# Fitting an antibody to a cupin domain's charged and greasy face

How does an antibody grip a surface where charges sit beside hydrophobic patches? This site on a cupin domain from Peptoniphilaceae mixes acidic, basic and nonpolar side chains, and covering a charge costs energy unless a partner replaces the water it loses.

The target sequence: MKYSVKDTSAKAHNIYESDNQVVTHLNLKAGESIPSHNSDMSVVVVIYEGEIIFTEENKDYTIKAGDIITLKPNLSHSLKALEDSKLMVIKSDLK

The starting antibody Fv: VH: QVQLVQSEAEVKKPGSSVKVSCKASGGFSRNSIISWVRQAPGQGLEWMGGIKPIRGTTNYAQKFQGRVTITADKSTSTAYMELSSLRSEDTAVYYCARGTDFLFSPGSTGLDYWGQGTLVTVSS VL: DIQMTQSPSSLSASVGDRVTITCRASQSVIFGLNWYQQKPGKAPKLLIYADDALQSGVPSRFSGSGSGTDFTLTISSLQPEDFATYYCQQSLELPYTFGQGTKVEIK

Here is the predicted structure of the unmutated complex.
């Protein structure tokens, strides 16, 4: 099945949900940040527009289109947008 | 579509317990979060706690810690909220409402499906 | 706990008016601010989630704006069916918390 980002300016919305996965689209404006948090699921972050600083525990990664970040469950992380950015956050309960 | 159907209204005496059920006709997913929200007559909405029915994780508002127990039965797709040591100020409509795991733990989406509400009256 | 404060507690307006309701959080709730409409005798209905996303099936006259601690629900042209009480709610951090509500009366 094909799922598409809605043609909206919404900051965040879920594109896809299943029994064990959630895909969330984020629109971040330059300078916006998501404070340190974690997830009880495995996480893949796919950026396709813009540039962000992704922080895992105490390591920073600058990522842009073509890059992904993967996280095991329960690792703390945060994000800061360096410019207007669009990304997908894929959360999966891998068992 | 998901429908949340709650048990019937109840009249209870102070000091007793009530257990309200909430059946999800579309079932639970691993990402489902069932919240319990109450509303006393003429008052606003108050979140009591919630459960991820498949994963078993529960969380309670501090005000209700020790008096509320939230459980779920996966086989019947039914969530339960039990409130003990009832007092007259516990008279309220009790709602179950569904959200989904969102962005970051412990965050949830907005509550997009609500049960019809269960009136619990505590009278002496 | 994150406290949510709505303003005003009630208002009266005429059909066609632009109505604005504000919500202030005691700390940042970015991406976690939701708005609900509740009519007498009914369960609340989700209008806006994730600060500014319009829920499916909600009329476009409803919009959300704001970020961080200060948020606004706007009804661009009030309709008779918009008589209700409106609640903001944060669902970013536990416990999830609601504002005290804003009653909108049609004049």
């Amino acid at each position: 099945m094909k799922y598409s980002v809605k043609d909206t300016s919404a900051k965040a919305h879920n594109i896809y949900e299943s029994d064990n996965q959630v895909v969330t689209h984020l629109n971040l404006k330059a300078g916006e940040s998501i404070p340190s948090h974690n997830s009880d699921m495995s996480v893949v972050v796919v950026i396709y527009e813009g540039e962000i600083i992704f922080t895992e525990e105490n390591k920073d990664y600058t990522i842009k289109a073509g890059d992904i970040i993967t996280l095991k469950p329960n690792l703390s992380h945060s994000l800061k947008a360096l410019e207007d950015s669009k990304l997908m956050v894929i959360k999966s309960d891998l068992k | 579509q998901v429908q949340l159907v709650q048990s019937e209204a109840e009249v209870k005496k102070p000091g007793s317990s009530v257990k309200v059920s909430c059946k999800a006709s579309g079932g639970f997913s691993r990402n489902s979060i069932i919240s319990w929200v109450r509303q006393a007559p003429g008052q606003g909405l108050e979140w009591m706690g919630g459960i991820k029915p498949i994963r078993g994780t529960t969380n309670y508002a501090q005000k209700f810690q020790g008096r509320v127990t939230i459980t779920a039965d996966k086989s019947t797709s039914t969530a339960y909220m039990e409130l003990s040591s009832l007092r007259s100020e516990d008279t309220a409509v009790y709602y179950c409402a569904r959200g989904t795991d969102f962005l970051f733990s412990p965050g949830s989406t907005g509550l997009d499906y609500w049960g019809q509400g269960t009136l619990v009256t505590v009278s002496s | 706990d994150i406290q949510m404060t709505q303003s005003p507690s009630s208002l009266s307006a005429s059909v066609g008016d632009r109505v604005t309701i504000t919500c202030r959080a005691s700390q940042s709730v970015i991406f976690g601010l939701n708005w609900y409409q509740q009519k007498p005798g009914k369960a609340p209905k989700l209008l806006i989630y994730a600060d500014d996303a319009l829920q499916s099936g909600v009329p476009s006259r409803f919009s959300g704006s704001g970020s961080g601690t200060d948020f606004t629900l706007t009804i661009s042209s009030l309709q008779p069916e918009d008589f209700a009480t409106y609640y903001c709610q944060q669902s970013l951090e536990l416990p999830y918390t609601f504002g005290q509500g804003t009653k909108v009366e049609i004049k």

H: and L: mark the antibody's heavy and light chains, while target residues have no prefix. Numbering runs sequentially along each chain. All structures here are computed rather than measured, as is every verdict on binding.

Initially, CDR-H1 meets the target's S18 to V22 stretch, CDR-H2 pairs with D40 and D93, CDR-H3 reaches across L26, I34 and K91, and the light chain surrounds K11. Each mutant is compared with the working design, the best so far.

## H:T109D

Should we expect H:T109D to boost binding? No, the prediction is about the same. This CDR-H3 threonine only grazes N14, whereas aspartate hydrogen-bonds to it. The bond may merely repay the cost of stripping water from a carboxylate. The starting Fv remains the working design.

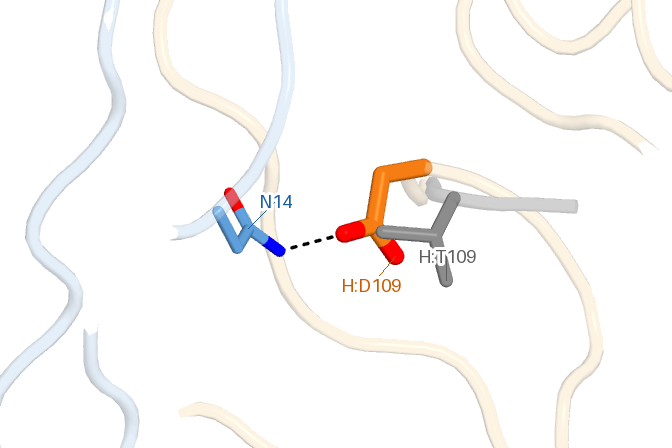
H:T109D beside N14, with the old side chain gray, the new one orange and target residues blue. Here and below, any dashes link polar atoms that lie close in one sampled model; the text counts only contacts that most of the models share.

## H:R30K + H:L103I + L:F31Y

Does this mutant hold the target more firmly? It is predicted to hold about as firmly. H:K30 keeps the main-chain pairing with D19 but loses arginine's salt bridge to D93. H:I103 adds packing on T24 and V89 while giving up a backbone bond to K91. In CDR-L1, L:Y31 hydrogen-bonds to the N27 backbone. Gains and losses may cancel, and none is kept.

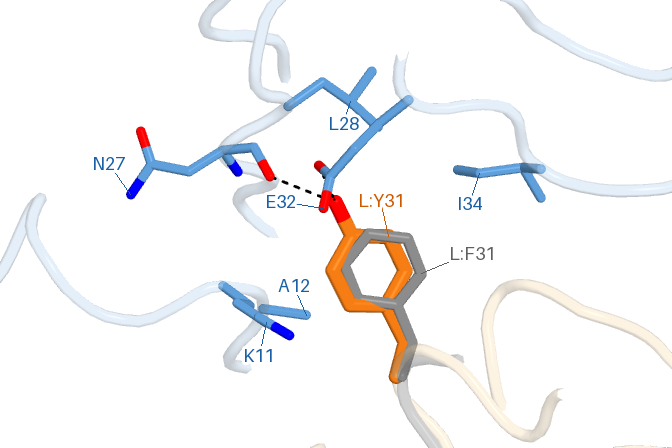
L:F31Y among K11, A12, N27, L28 and I34.

## H:D101L + H:L103Y + L:I30L

What do these changes do to binding strength? Computationally, very little. H:L101 removes both a repulsion from D40 and a salt bridge to K91. H:Y103 reaches beyond L26 to I34, H37, V43, H77, L79 and V89, and L:L30 settles against K11. However, H:S105 loses its backbone pairing with N38. The wider packing brings no net benefit, so the working design stands.

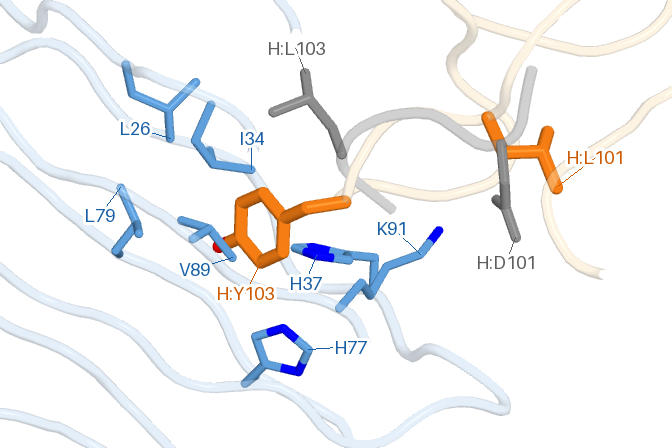
H:L103Y and H:D101L with L26, I34, H37, L79 and K91.

## H:F102L + H:S105A + L:D52S

Would this combination disrupt binding? Yes, weaker binding is predicted. H:L102 loses phenylalanine's packing on N14 and T24, and H:A105 trades N38 and S39 for a backbone bond to H37. L:S52 still bonds to the K11 backbone but no longer packs there. CDR-H1 also loses hydrogen bonds, suggesting a broader shift that no single change can be blamed for. The mutant is dropped.

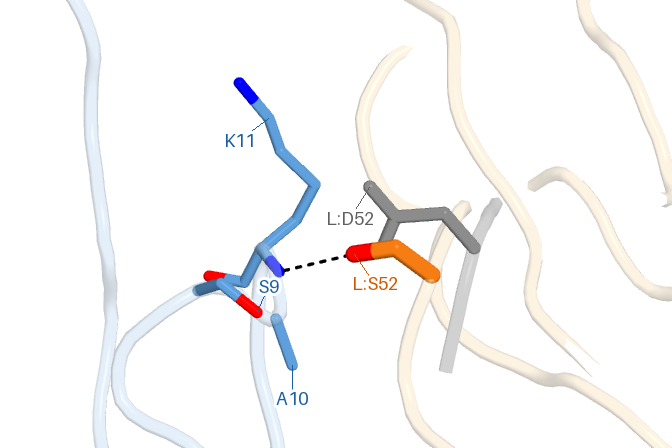
L:D52S next to S9, A10 and K11.

## H:N31D + H:F102L + L:D51N

Does this mutant gain or lose affinity? It is predicted to lose it. No reliable bound arrangement emerges, so only the old contacts offer clues. H:N31 donates hydrogen bonds to the S18 and Q21 backbone, which aspartate cannot do. L:D51N removes the charge paired with K11, and H:F102L shrinks a packing side chain. Any could contribute, and none goes forward.

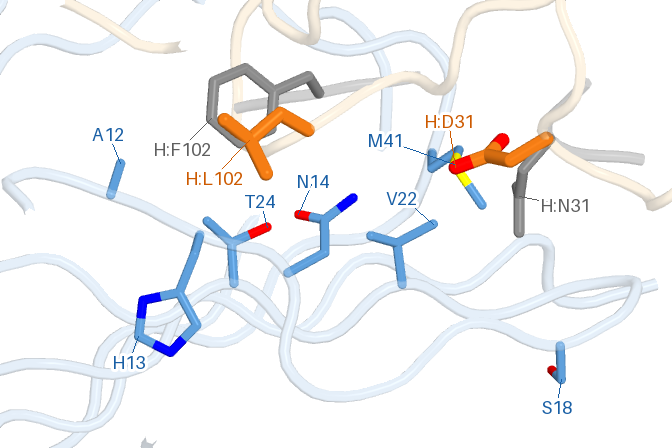
H:N31D and H:F102L, overlaid on the earlier pose, near N14, S18, V22 and T24.

## H:S29N + H:F102L + H:F104M

Is complex formation favoured or disfavoured here? Neither, according to the prediction. H:N29 moves into contact with D19, and H:M104 covers I34 and H37 as phenylalanine does. H:L102 makes a backbone bond to K91, while H:D101 loses its salt bridge. The working design stays, but H:F102L now looks unlikely to explain the two preceding declines by itself.

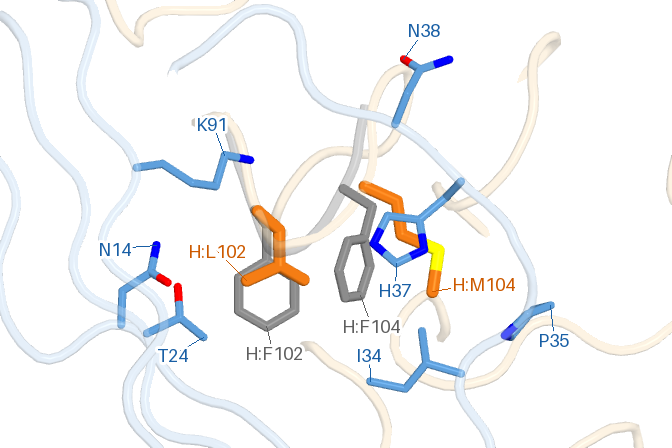
H:F104M and H:F102L with N14, T24, I34, H37 and K91.

## H:F104Y

Should we expect a boost from H:F104Y? No, computed binding holds steady. Tyrosine rests on the same I34 and H37, and its hydroxyl finds no target partner. This CDR-H3 position seems content with several bulky side chains, and phenylalanine stays.

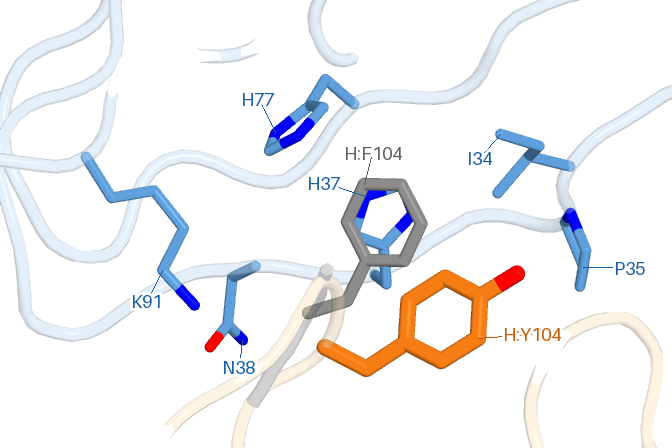
H:F104Y beside I34, P35 and H37.

## H:N31Y + L:F31W + L:D52Y

Is the target bound more firmly with these three aromatics? No, far less firmly in the prediction. The mutant cannot be placed on the target with confidence. Larger rings replace residues fitted against S18, Q21 and V22 on one side and K11 on the other. Crowding is a plausible but unconfirmed cause, and the changes are discarded.

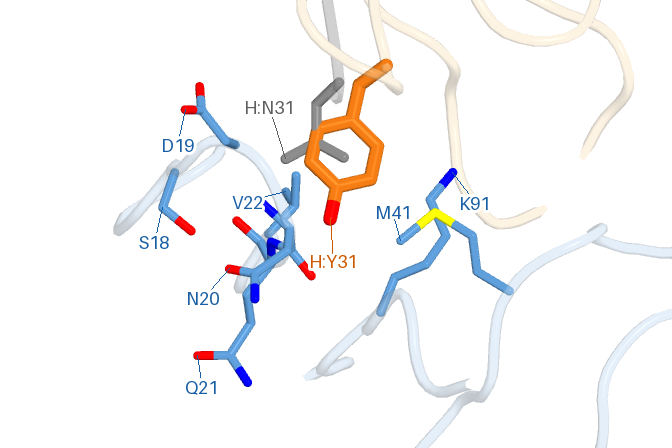
H:N31Y with S18, D19, Q21, V22 and M41.

## H:R98D + H:T109H + L:F31L

How does binding strength respond to this trio? It is modelled as roughly unchanged. H:R98 only brushes E17, and aspartate makes no lasting contact. H:H109 stays peripheral. L:L31 loses L28 but keeps K11, A12 and I34, suggesting that an aromatic ring is optional here. The working design stays.

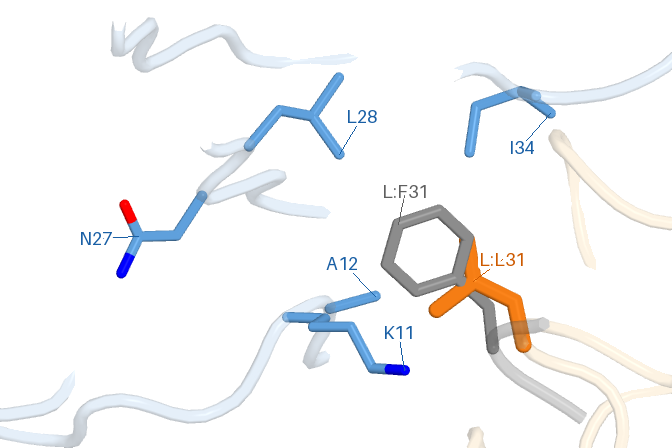
L:F31L among K11, A12, L28 and I34.

## H:F28W + H:R30V + H:L103I

Would these changes disrupt binding? No, predicted binding looks undisturbed. H:W28, like phenylalanine, hardly reaches D19, and H:I103 packs on T24 and L26. H:V30 gives up the D93 salt bridge yet preserves the main-chain pairing with D19, which may matter more than the charge. Nothing is carried forward.

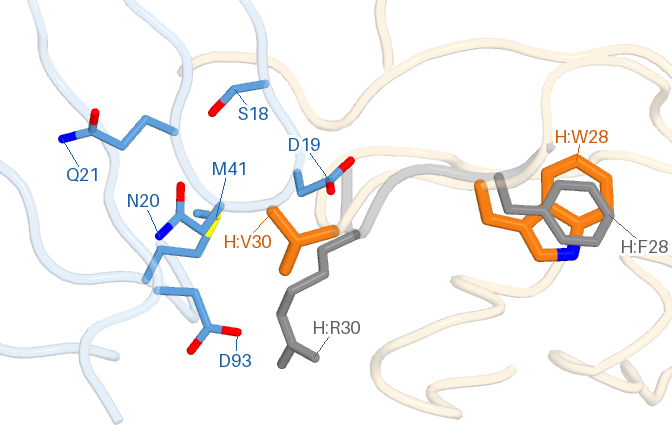
H:R30V and H:F28W near D19, N20 and D93.

## H:N31R

Does H:N31R gain or lose affinity? It gains, by prediction. Arginine retains a hydrogen bond to the S18 backbone and adds a salt bridge to E17, while its main chain pairs with D19. Its packing extends from V22 to N20, Q21 and M41. Elsewhere, H:S105 gains bonds to D40 and H:D101 loses its bridge to K91.

Both the new charge and the fuller packing could explain the gain. This mutant becomes the working design.

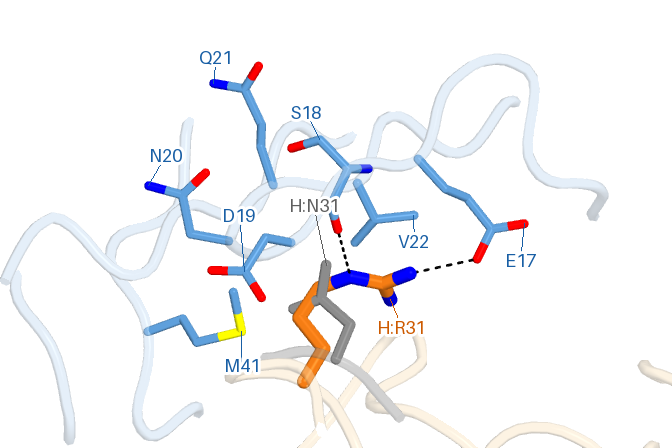
H:N31R with E17, S18, D19, V22 and M41.

## H:T100L + H:S105M + L:D51S

Do these changes favour or disfavour the complex? They are predicted to disfavour it. H:L100 remains at the fringe of E17. H:M105 shifts to H37, abandoning serine's contacts with N38, S39 and D40, and L:S51 forfeits the K11 salt bridge. Those lost polar partners are the likeliest explanation, and the working design is unchanged.

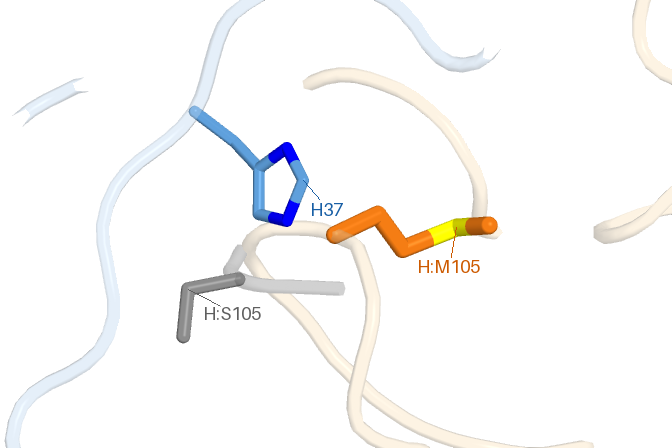
H:S105M beside H37, with the old binder overlaid on the new pose.

## H:R31V + H:D101Y + H:F102G

Should we expect this set to boost binding? Yes, a large boost is predicted. H:V31 keeps the D19 backbone pairing and packs against E17, N20, Q21, V22 and M41. It cannot form a salt bridge with E17, but H:R98 takes over that role. H:Y101 packs on D40 and M41, removing a carboxylate that faced D40. H:G102 loses the ring's packing but keeps its backbone bond to K91.

Relieved repulsion and a more pliable loop may both help, although the credit cannot be divided. All three changes enter the working design.

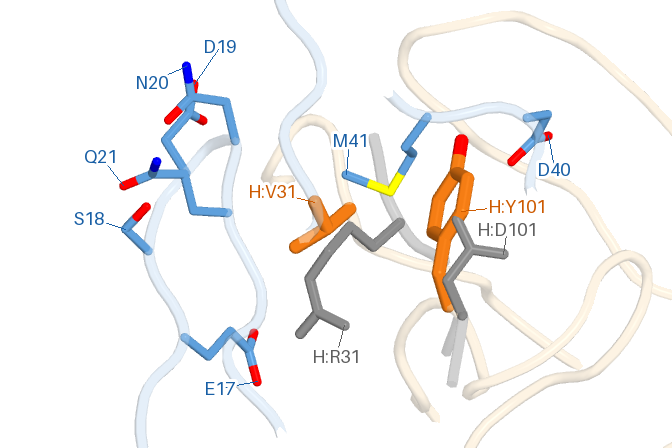
H:R31V and H:D101Y with E17, D19, Q21, D40 and M41.

## H:R30S + H:L103I + L:Y96F

Does this mutant grip more firmly? No, the modelled grip weakens. H:S30 replaces the D93 salt bridge with a hydrogen bond and loses packing on N20 and K95, while neighbouring H:V31 loses its D19 backbone pairing. H:I103 swaps V89 for L26 and bonds to K91. In CDR-L3, neither residue at L:96 steadily touches the target. A looser CDR-H1 is one possible cause, and the mutant is set aside.

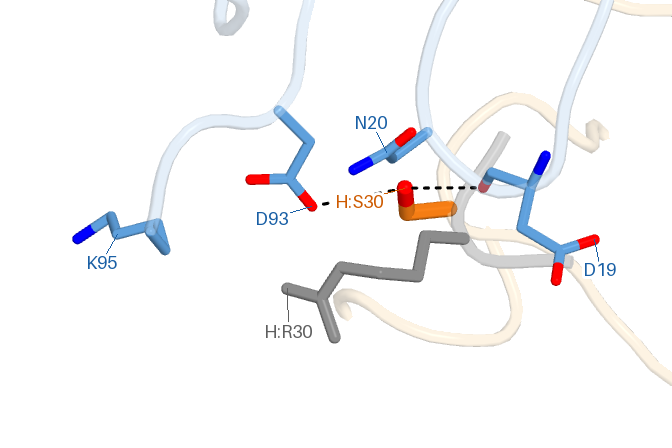
H:R30S near D19, N20, D93 and K95.

## H:S105D + L:F31Y + L:Y96W

What is the effect of these changes on binding strength? Predicted strength increases. H:D105 gives up the N38 backbone pairing but hydrogen-bonds to S39 and the D40 backbone, and forms a salt bridge with K91. These plausibly outweigh its closeness to D40's negative charge. L:Y31 keeps K11 and I34 but loses A12, and L:W96 has no steady target contact.

The aspartate offers the clearest explanation, though it is not tested alone. All three changes join the working design.

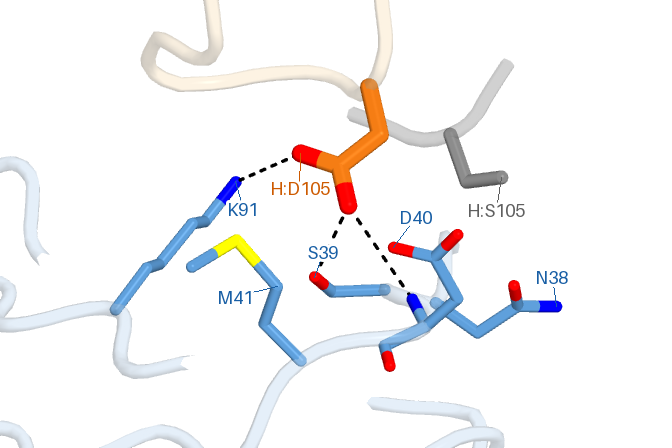
H:S105D with N38, S39, D40 and K91.

## H:R30S + H:T100V + H:L103I

Would this mutant disrupt binding? No, computed binding is about level. H:S30 again hydrogen-bonds to D93, and H:V31 again loses its D19 pairing. H:V100 packs on E17 as threonine does, while H:I103 adds A12 and a backbone bond to H37. H:R30S and H:L103I are tolerated in this setting, so the CDR-H1 losses do not fully explain the earlier decline. The working design is retained.

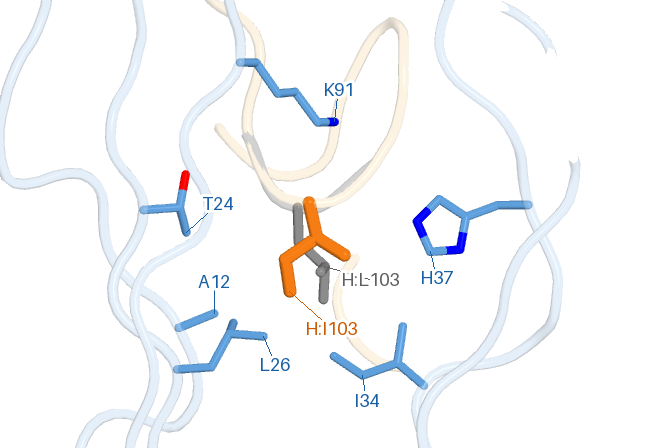
H:L103I among A12, L26, I34, H37 and K91.

## What the predictions favour

The best design carries H:N31V + H:D101Y + H:F102G + H:S105D + L:F31Y + L:Y96W. It has a confidently modelled interface and is predicted to bind far better than the start.

Its sequence: VH: QVQLVQSEAEVKKPGSSVKVSCKASGGFSRVSIISWVRQAPGQGLEWMGGIKPIRGTTNYAQKFQGRVTITADKSTSTAYMELSSLRSEDTAVYYCARGTYGLFDPGSTGLDYWGQGTLVTVSS VL: DIQMTQSPSSLSASVGDRVTITCRASQSVIYGLNWYQQKPGKAPKLLIYADDALQSGVPSRFSGSGSGTDFTLTISSLQPEDFATYYCQQSLELPWTFGQGTKVEIK

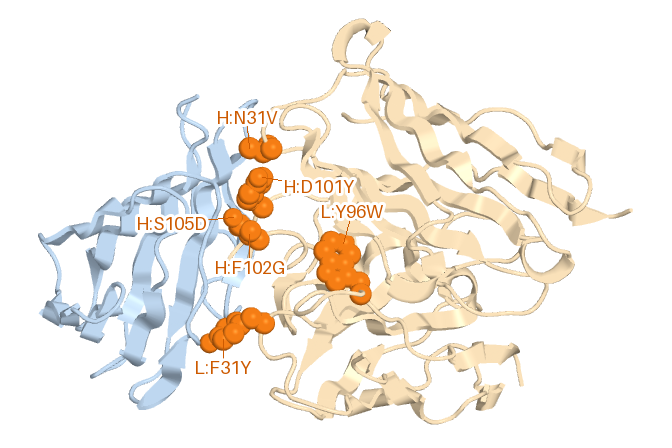
The final complex, with the target pale blue, the binder pale orange and side chains that differ from the start as orange spheres.

The predictions favour close packing at H:31 against V22 and M41, by valine or arginine, with backbone pairing to D19 nearby. Basic residues at H:52, H:55 and H:98 meet the acidic D40, D93 and E17. In CDR-H3, the preferred combination is tyrosine at H:101, glycine at H:102 and aspartate at H:105, where it can reach S39 and K91.

The patch around L26 and I34 accepts varied bulky or hydrophobic residues at H:103 and H:104, with no predicted reward seen for extra size. On the light chain, the favoured design keeps aspartates at L:51 and L:52 beside K11.

The changes to avoid are aspartate or tyrosine at H:31, nonpolar residues at H:105, tryptophan at L:31 and loss of either of those light-chain aspartates. Each appears only in combinations predicted to bind less well, so these are cautions rather than isolated effects.